Shaping a nanobody against a DUF7344 protein

The target is a DUF7344 domain-containing protein from an unclassified member of the Halobacteriales, and its sequence may represent a single domain.

Target sequence: MSSSGESADHSTVPEEVVADLLDSRRRCHLLAQLAASDGEALVEDLVAAVGAAEQNCGPSELDESTLGEVREEVFERHVPKLTATGVVEYDSMLDRLQLETPEVASRAAEELTDSGGNEVSQKQ

The binder is a nanobody of 124 residues, numbered sequentially along the chain.

Starting binder: QVQLQESGGGLVQTGGSLRLSCKASGRPFIFFLMAWSRQAPGKQREFVASILLVDGETYYSGSVKGRFTVSRDNAKETVYLQMNDLKPEDSAVYYCAAFFVLASGFDDPDSFYWGRGTQVTVSS

Co-folded model of the target and the binder:
């Protein structure tokens, strides 16, 4: 037990930025799947895991069209935003993401359980 | 709406330096997270560096940490990428990107903008 002083506020992502990051259901799935892999995963594995979570099937059961759509969005919108805010780090040599802020991923998982039953109620 | 103007690319020898510029206009500058990404032929676009304009926080990919520096000039509405100790592996098209964060509270496709890119070529 040695995480003293970990309630740091200057190096943490601002709350309003976190709220913006969690305002995408697919991005929440990505963060939750990354956390479930001990904070480290290959991007292609995450793409498959996110697609599987959204389709309620196994990752190997996704058709190529679904994988392609998830992959495109992940690389064009989500990885750029997550890396640019310091929430994850991307290793282009290994094509791997590493979670840098586990608290953000925990909140992403909460968002999925809070709104997973009814999509309509999330509209304000 | 938002317009991004990149400049500063070119040919440079291994070990050399280059400075890229990205001028952004349209929405209030301070509400952007500005990022540099790069894409080499046949590879995925990867995050390089970013700066959150409201507080000046910066983030770097592991591959460029210690060699590249992102900075801003608010009066010119411009973000810079200073690239030092360049290696052949840094050769790519470099893209400026802008995300409008902090004021939206939702993930809007129209709040994410890419520049047209500028080529950086590092020769051995």
């Amino acid at each position: 037990m040695s995480s003293s002083g970990e309630s740091a506020d200057h190096s943490t992502v601002p709350e309003e930025v976190v709220a913006d990051l969690l305002d995408s259901r697919r991005r929440c799935h990505l963060l939750a799947q990354l956390a479930a892999s001990d904070g480290e995963a290959l991007v292609e594995d995450l793409v498959a895991a996110v697609g599987a979570a959204e389709q309620n099937c196994g990752p190997s059961e996704l058709d190529e069209s679904t994988l392609g759509e998830v992959r495109e969005e992940v690389f064009e919108r989500h990885v750029p935003k997550l890396t640019a805010t310091g929430v994850v780090e991307y290793d282009s040599m290994l094509d791997r993401l590493q979670l840098e802020t586990p608290e953000v991923a925990s909140r992403a998982a909460e968002e999925l359980t809070d709104s997973g039953g009814n999509e309509v109620s999330q509209k304000q | 709406q938002v317009q991004l103007q990149e400049s500063g690319g070119g040919l440079v020898q291994t070990g050399g330096s280059l400075r890229l510029s990205c001028k952004a206009s349209g929405r209030p500058f301070i509400f952007f997270l500005m990022a540099w990404s790069r894409q080499a032929p046949g590879k995925q676009r990867e995050f390089v560096a970013s700066i959150l304009l409201v507080d000046g926080e910066t983030y770097y990919s592991g591959s460029v940490k210690g060699r590249f520096t992102v900075s801003r000039d608010n009066a010119k509405e411009t973000v810079y990428l200073q690239m030092n100790d360049l290696k052949p592996e840094d050769s790519a098209v470099y893209y400026c990107a802008a995300f409008f964060v902090l004021a939206s509270g939702f993930d809007d496709p129209d709040s994410f903008y890419w520049g047209r890119g500028t080529q950086v070529t590092v020769s051995s």

The site is largely helical. It includes target residues Glu16, Val17, Asp20 and Arg27 and much of the stretch from Phe75 to Thr85, along with loop residues such as Pro14 and Gly86. All structures here are computer models, and the binding outcomes are predicted from them, not measured. Each candidate makes one replacement in the incumbent, the best design so far, and is compared with it.

1. The binder's Leu52, in CDR2, rests against target Pro14 and Val17. Is a colleague right to expect weaker binding from Leu52Tyr? No, predicted binding is stronger, and this candidate becomes the incumbent. Tyrosine keeps the Pro14 contact and hydrogen-bonds to the backbone of target Thr85. Elsewhere, binder Phe32 picks up target Val17, while binder Tyr59 and Leu102 lose target Thr85 and Glu16, respectively. The gain probably comes from a ring that can both pack and present a hydroxyl.

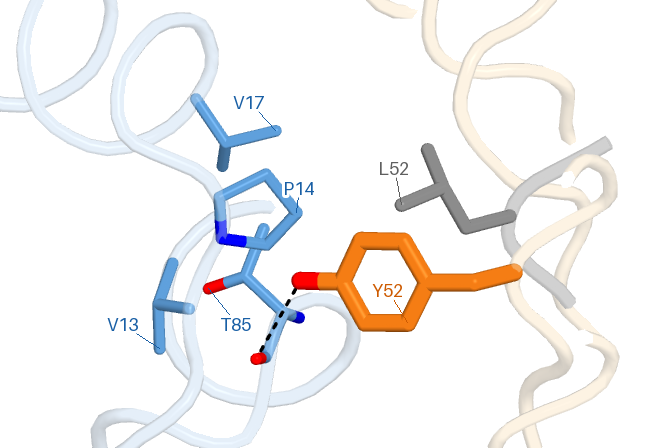
Leu52Tyr beside target Val13, Pro14, Val17 and Thr85, with the old side chain gray, the new one orange and target residues blue. Here and below, any dashes link polar atoms that lie close in one sampled model; the text goes by what most predictions agree on, which may be fewer bonds.

2. Binder Tyr52 now links target Pro14 and the Thr85 backbone. Will the target be held less tightly after Tyr52Arg? Yes, the model predicts a looser hold, so tyrosine stays. Arginine still touches Pro14 but makes no hydrogen bond to Thr85. Binder Tyr59 regains Thr85, but binder Phe32 and Val101 lose target Val17 and Asp20, respectively. A flexible, charged chain seems a poor substitute for the ring.

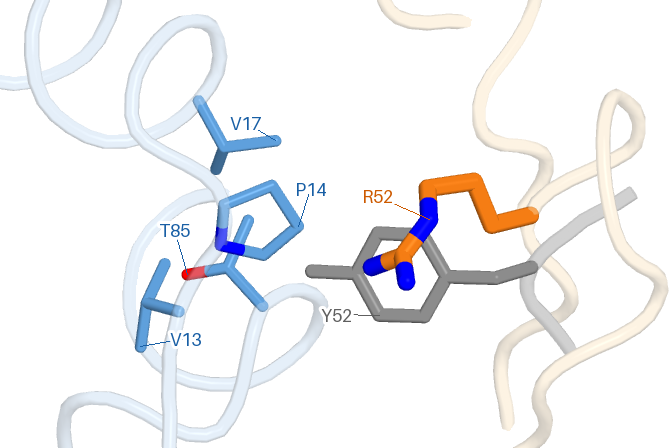
Tyr52Arg with target Val13, Pro14, Val17 and Thr85.

3. Binder Ala35, in CDR1, only grazes target Ala84. Does Ala35Leu reduce the predicted affinity? Yes, it seems to fall, and the incumbent stands. The candidate yields no reliable pose, so its contacts are unknown. There may be too little room here for a branched side chain.

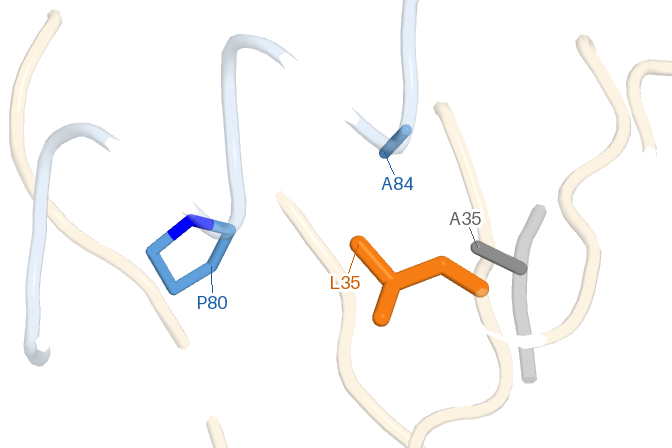
Ala35Leu with target Pro80 and Ala84.

4. Binder Leu33, also in CDR1, lies against target Ala84 and Thr85. Weaker or stronger: the binder with Leu33Asp? Far weaker, by prediction, and leucine is kept. The model cannot place this candidate with confidence. Burying a carboxylate against a largely nonpolar patch would strip away its water with little in return, which may explain the loss.

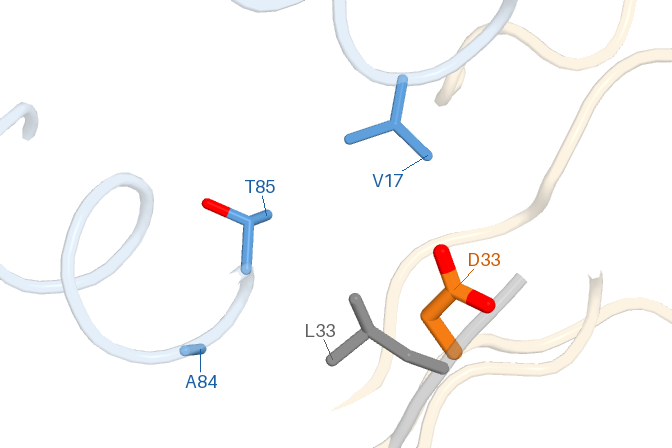
Leu33Asp, laid onto the earlier design's pose, with target Val17, Ala84 and Thr85.

5. Binder Leu33 therefore still covers target Ala84 and Thr85. What verdict would you give Leu33Met? Neutral: predicted binding is about level, and the incumbent is unchanged. Methionine covers the same two residues. Binder Gln44 gains a contact with target Tyr90, while binder Tyr52 loses its hydrogen bond to Thr85. Taken with the aspartate result, this suggests that position 33 needs nonpolar bulk but tolerates some change of shape.

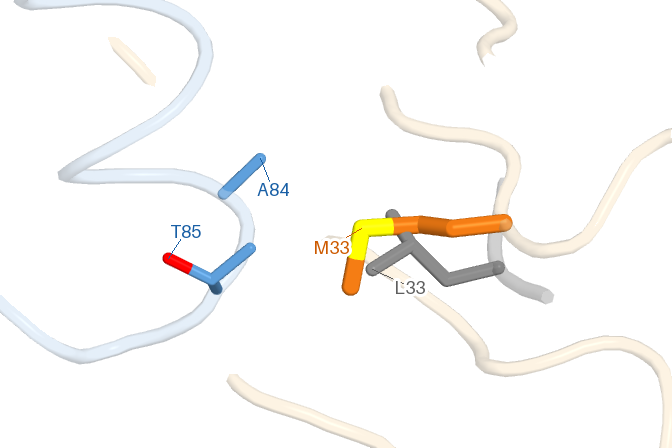
Leu33Met with target Ala84 and Thr85.

6. Binder Ser111, in CDR3, hydrogen-bonds to target Lys81. A colleague expects Ser111Tyr to bind more poorly; do you agree? The prediction sides with the colleague, and serine stays. Tyrosine loses that bond and only brushes target Asp20. Both side chains carry a hydroxyl, but the longer one probably holds it in the wrong place for the lysine.

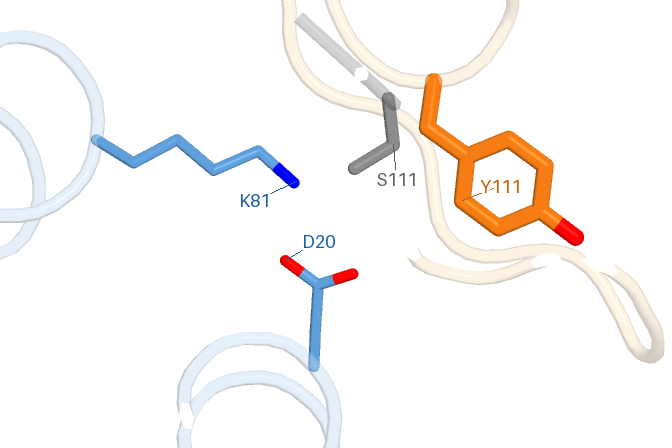
Ser111Tyr with target Asp20 and Lys81.

7. Binder Ser50, in CDR2, sits against target Ala84 and hydrogen-bonds to its backbone. Will the grip be looser after Ser50Lys? Yes, it is predicted to be much looser, and the replacement is dropped. No trustworthy pose emerges. A long, charged side chain probably cannot fit where serine approaches the target's backbone so closely.

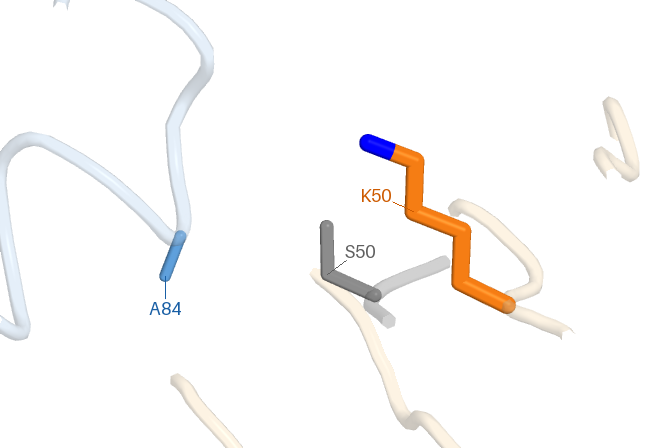
Ser50Lys with target Ala84.

8. In the incumbent, binder Tyr52 still touches target Pro14 and bonds to the Thr85 backbone. Does Tyr52Thr lower affinity? Yes, predicted affinity falls sharply, so tyrosine remains. The model finds no dependable arrangement for the complex. Threonine has a hydroxyl but is probably too short to span this gap. With leucine and arginine also trailing tyrosine, both reach and ring shape appear to matter.

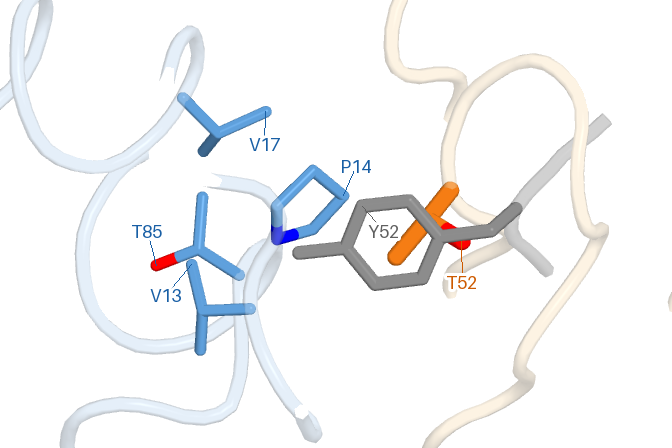
Tyr52Thr with target Val13, Pro14, Val17 and Thr85.

9. Binder Phe112, in CDR3, leans on target Pro80. Is the binder weaker or stronger with Phe112Trp? Much weaker in the prediction, and phenylalanine is retained. The candidate's pose is too uncertain to read contacts from. Aromatic rings often pack well on proline, but the larger double ring may overcrowd this spot.

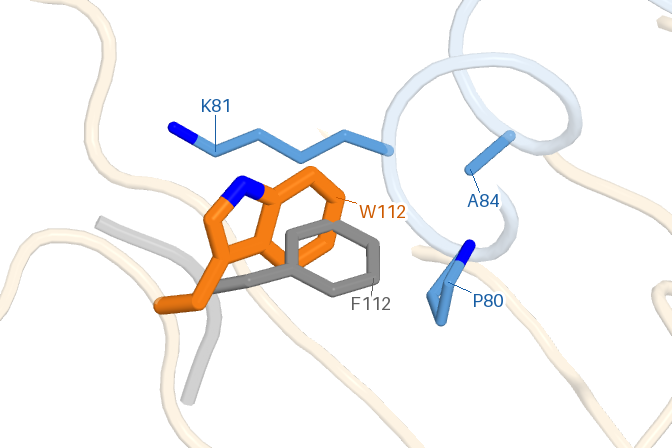
Phe112Trp, laid onto the earlier design's pose, with target Pro80, Lys81 and Ala84.

10. Binder Leu102, in CDR3, makes no consistent contact with the target in the incumbent. How would you judge Leu102Asp? Favourably: predicted binding rises, and this candidate takes over as incumbent, carrying Tyr52 with it. Aspartate has no lasting target contact either, so the contacts do not explain the gain. An effect on the loop's shape or solvation is possible.

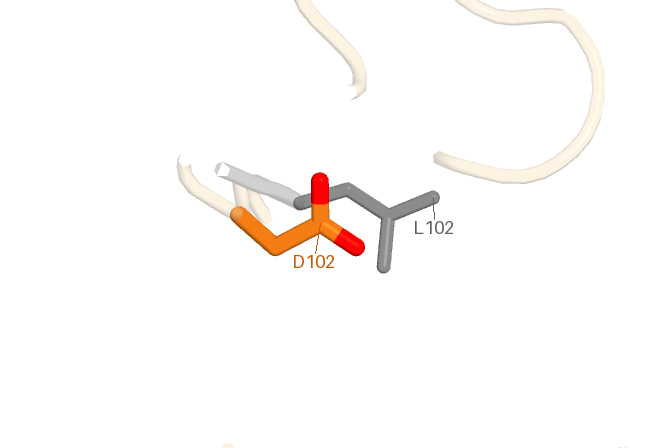
Leu102Asp, with no target residue close enough to be drawn.

11. Binder Phe32, in CDR1, packs against target Val17. Is it true, as a colleague suspects, that Phe32Tyr binds more poorly? No, it is predicted to bind more strongly, and it becomes the incumbent alongside Tyr52 and Asp102. Tyrosine keeps the Val17 contact, and no new one appears to account for the improvement. Its hydroxyl may suit the polar surroundings while the ring preserves the packing.

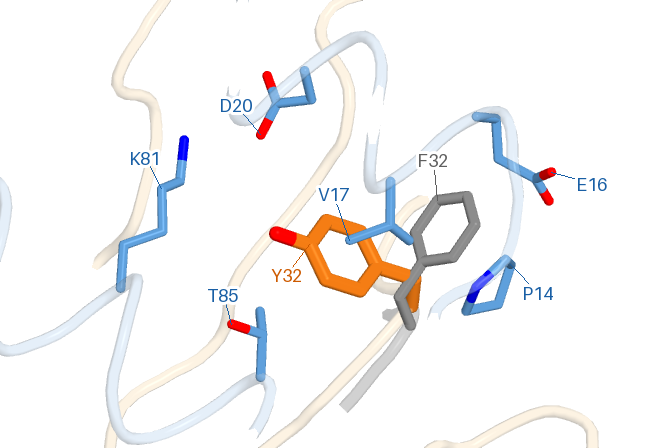
Phe32Tyr with target Pro14, Glu16, Val17, Asp20, Lys81 and Thr85.

12. Binder Val54, in CDR2, has no regular partner on the target. Will the target be bound less tightly after Val54Ser? No, about equally tightly in the model, so the incumbent keeps valine. Serine also makes no stable contact, and the position probably contributes little to the interface.

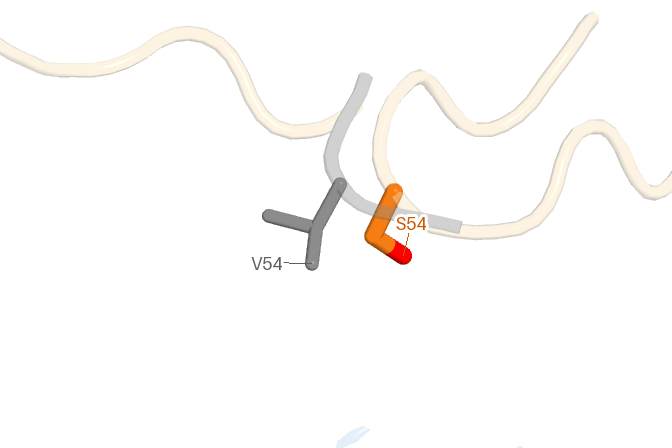
Val54Ser, with no target residue near enough to be shown.

13. Binder Tyr32 now rests on target Val17. Does Tyr32Leu cost affinity? Yes, predicted affinity drops steeply, and tyrosine stays. Leucine touches target Glu16 instead, and the pose shifts. Binder Leu33 loses target Thr85, and binder Phe99 leaves target Pro80 and Ala84 for Asp20. Binder Asp107 gains a contact with target Ser24 and a salt bridge to target Arg27, which evidently do not compensate. Since phenylalanine and tyrosine both hold Val17, a ring here seems to help keep the binder seated.

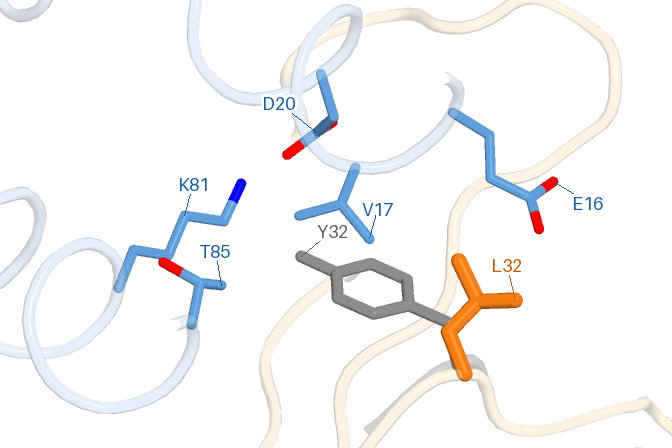
Tyr32Leu with target Glu16, Val17, Asp20, Lys81 and Thr85.

14. Binder Asp110, in CDR3, forms a salt bridge with target Arg27. Weaker or stronger with Asp110Glu? Neither: predicted binding is comparable, and aspartate is kept. Glutamate gives up that bridge and lies against target Arg77, while binder Asp108 loses its own bridge to Arg77. These particular charge pairs therefore appear dispensable, at least while the loop stays acidic.

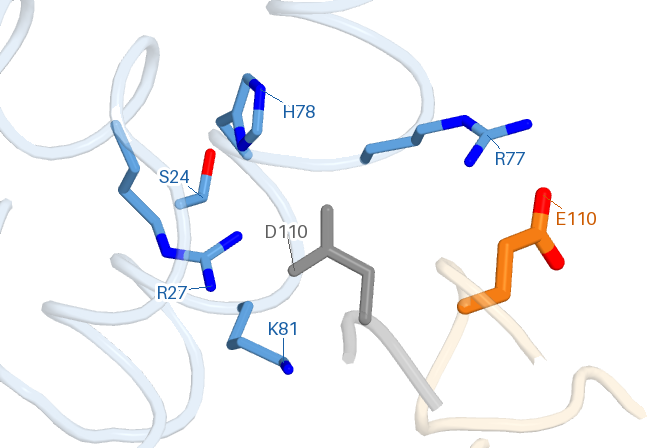
Asp110Glu with target Ser24, Arg27, Arg77, His78 and Lys81.

15. Binder Phe99, in CDR3, packs against target Pro80, Lys81 and Ala84. What is your verdict on Phe99Val? Unfavourable: predicted binding goes down a long way, and the incumbent stands. Valine only skims target Asp20 and Lys81, and binder Phe112 loses its contact with target Arg77. The smaller side chain probably leaves a gap where the ring covered the helix.

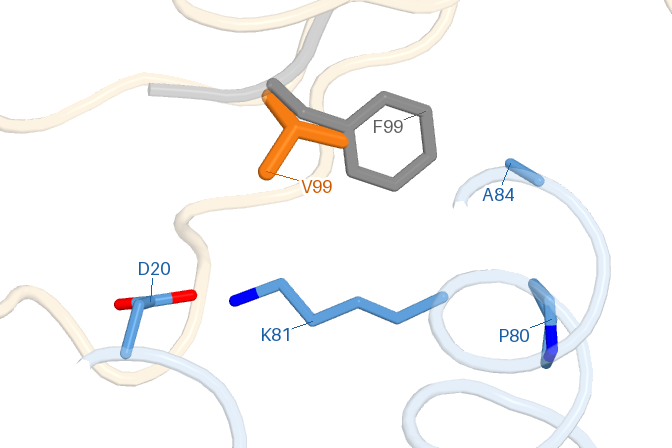
Phe99Val with target Asp20, Pro80, Lys81 and Ala84.

The best design overall is candidate 11, which combines Phe32Tyr + Leu52Tyr + Leu102Asp. It is predicted to bind far better than the starting binder, and its modelled interface is moderately confident.

Final binder: QVQLQESGGGLVQTGGSLRLSCKASGRPFIFYLMAWSRQAPGKQREFVASIYLVDGETYYSGSVKGRFTVSRDNAKETVYLQMNDLKPEDSAVYYCAAFFVDASGFDDPDSFYWGRGTQVTVSS

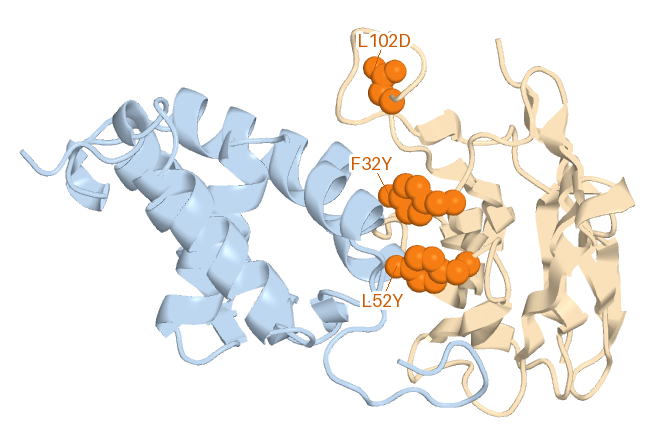
The whole final complex, with the target pale blue, the binder pale orange and the side chains that differ from the start as orange spheres.

The predictions favor a binder that closely covers the target's Pro80 to Thr85 stretch and the neighbouring Pro14 and Val17. Rings carry much of this interface: binder Tyr32 on target Val17, Tyr52 on Pro14 and Thr85, Phe99 on Pro80, Lys81 and Ala84, and Phe112 on Arg77, Pro80 and Lys81. Near target Ala84, the models prefer leucine or methionine at binder position 33, a small alanine at 35 and a hydrogen-bonding serine at 50. Serine also beats tyrosine at 111. Binder Asp108 and Asp110 pair with target Arg77 and Arg27, though these pairings seem adjustable, and aspartate is favored over leucine at 102 without a steady contact.

The changes that the predictions warn against are aspartate at 33, lysine at 50, extra bulk at 35, 111 or 112, and loss of the ring at 32, 52 or 99.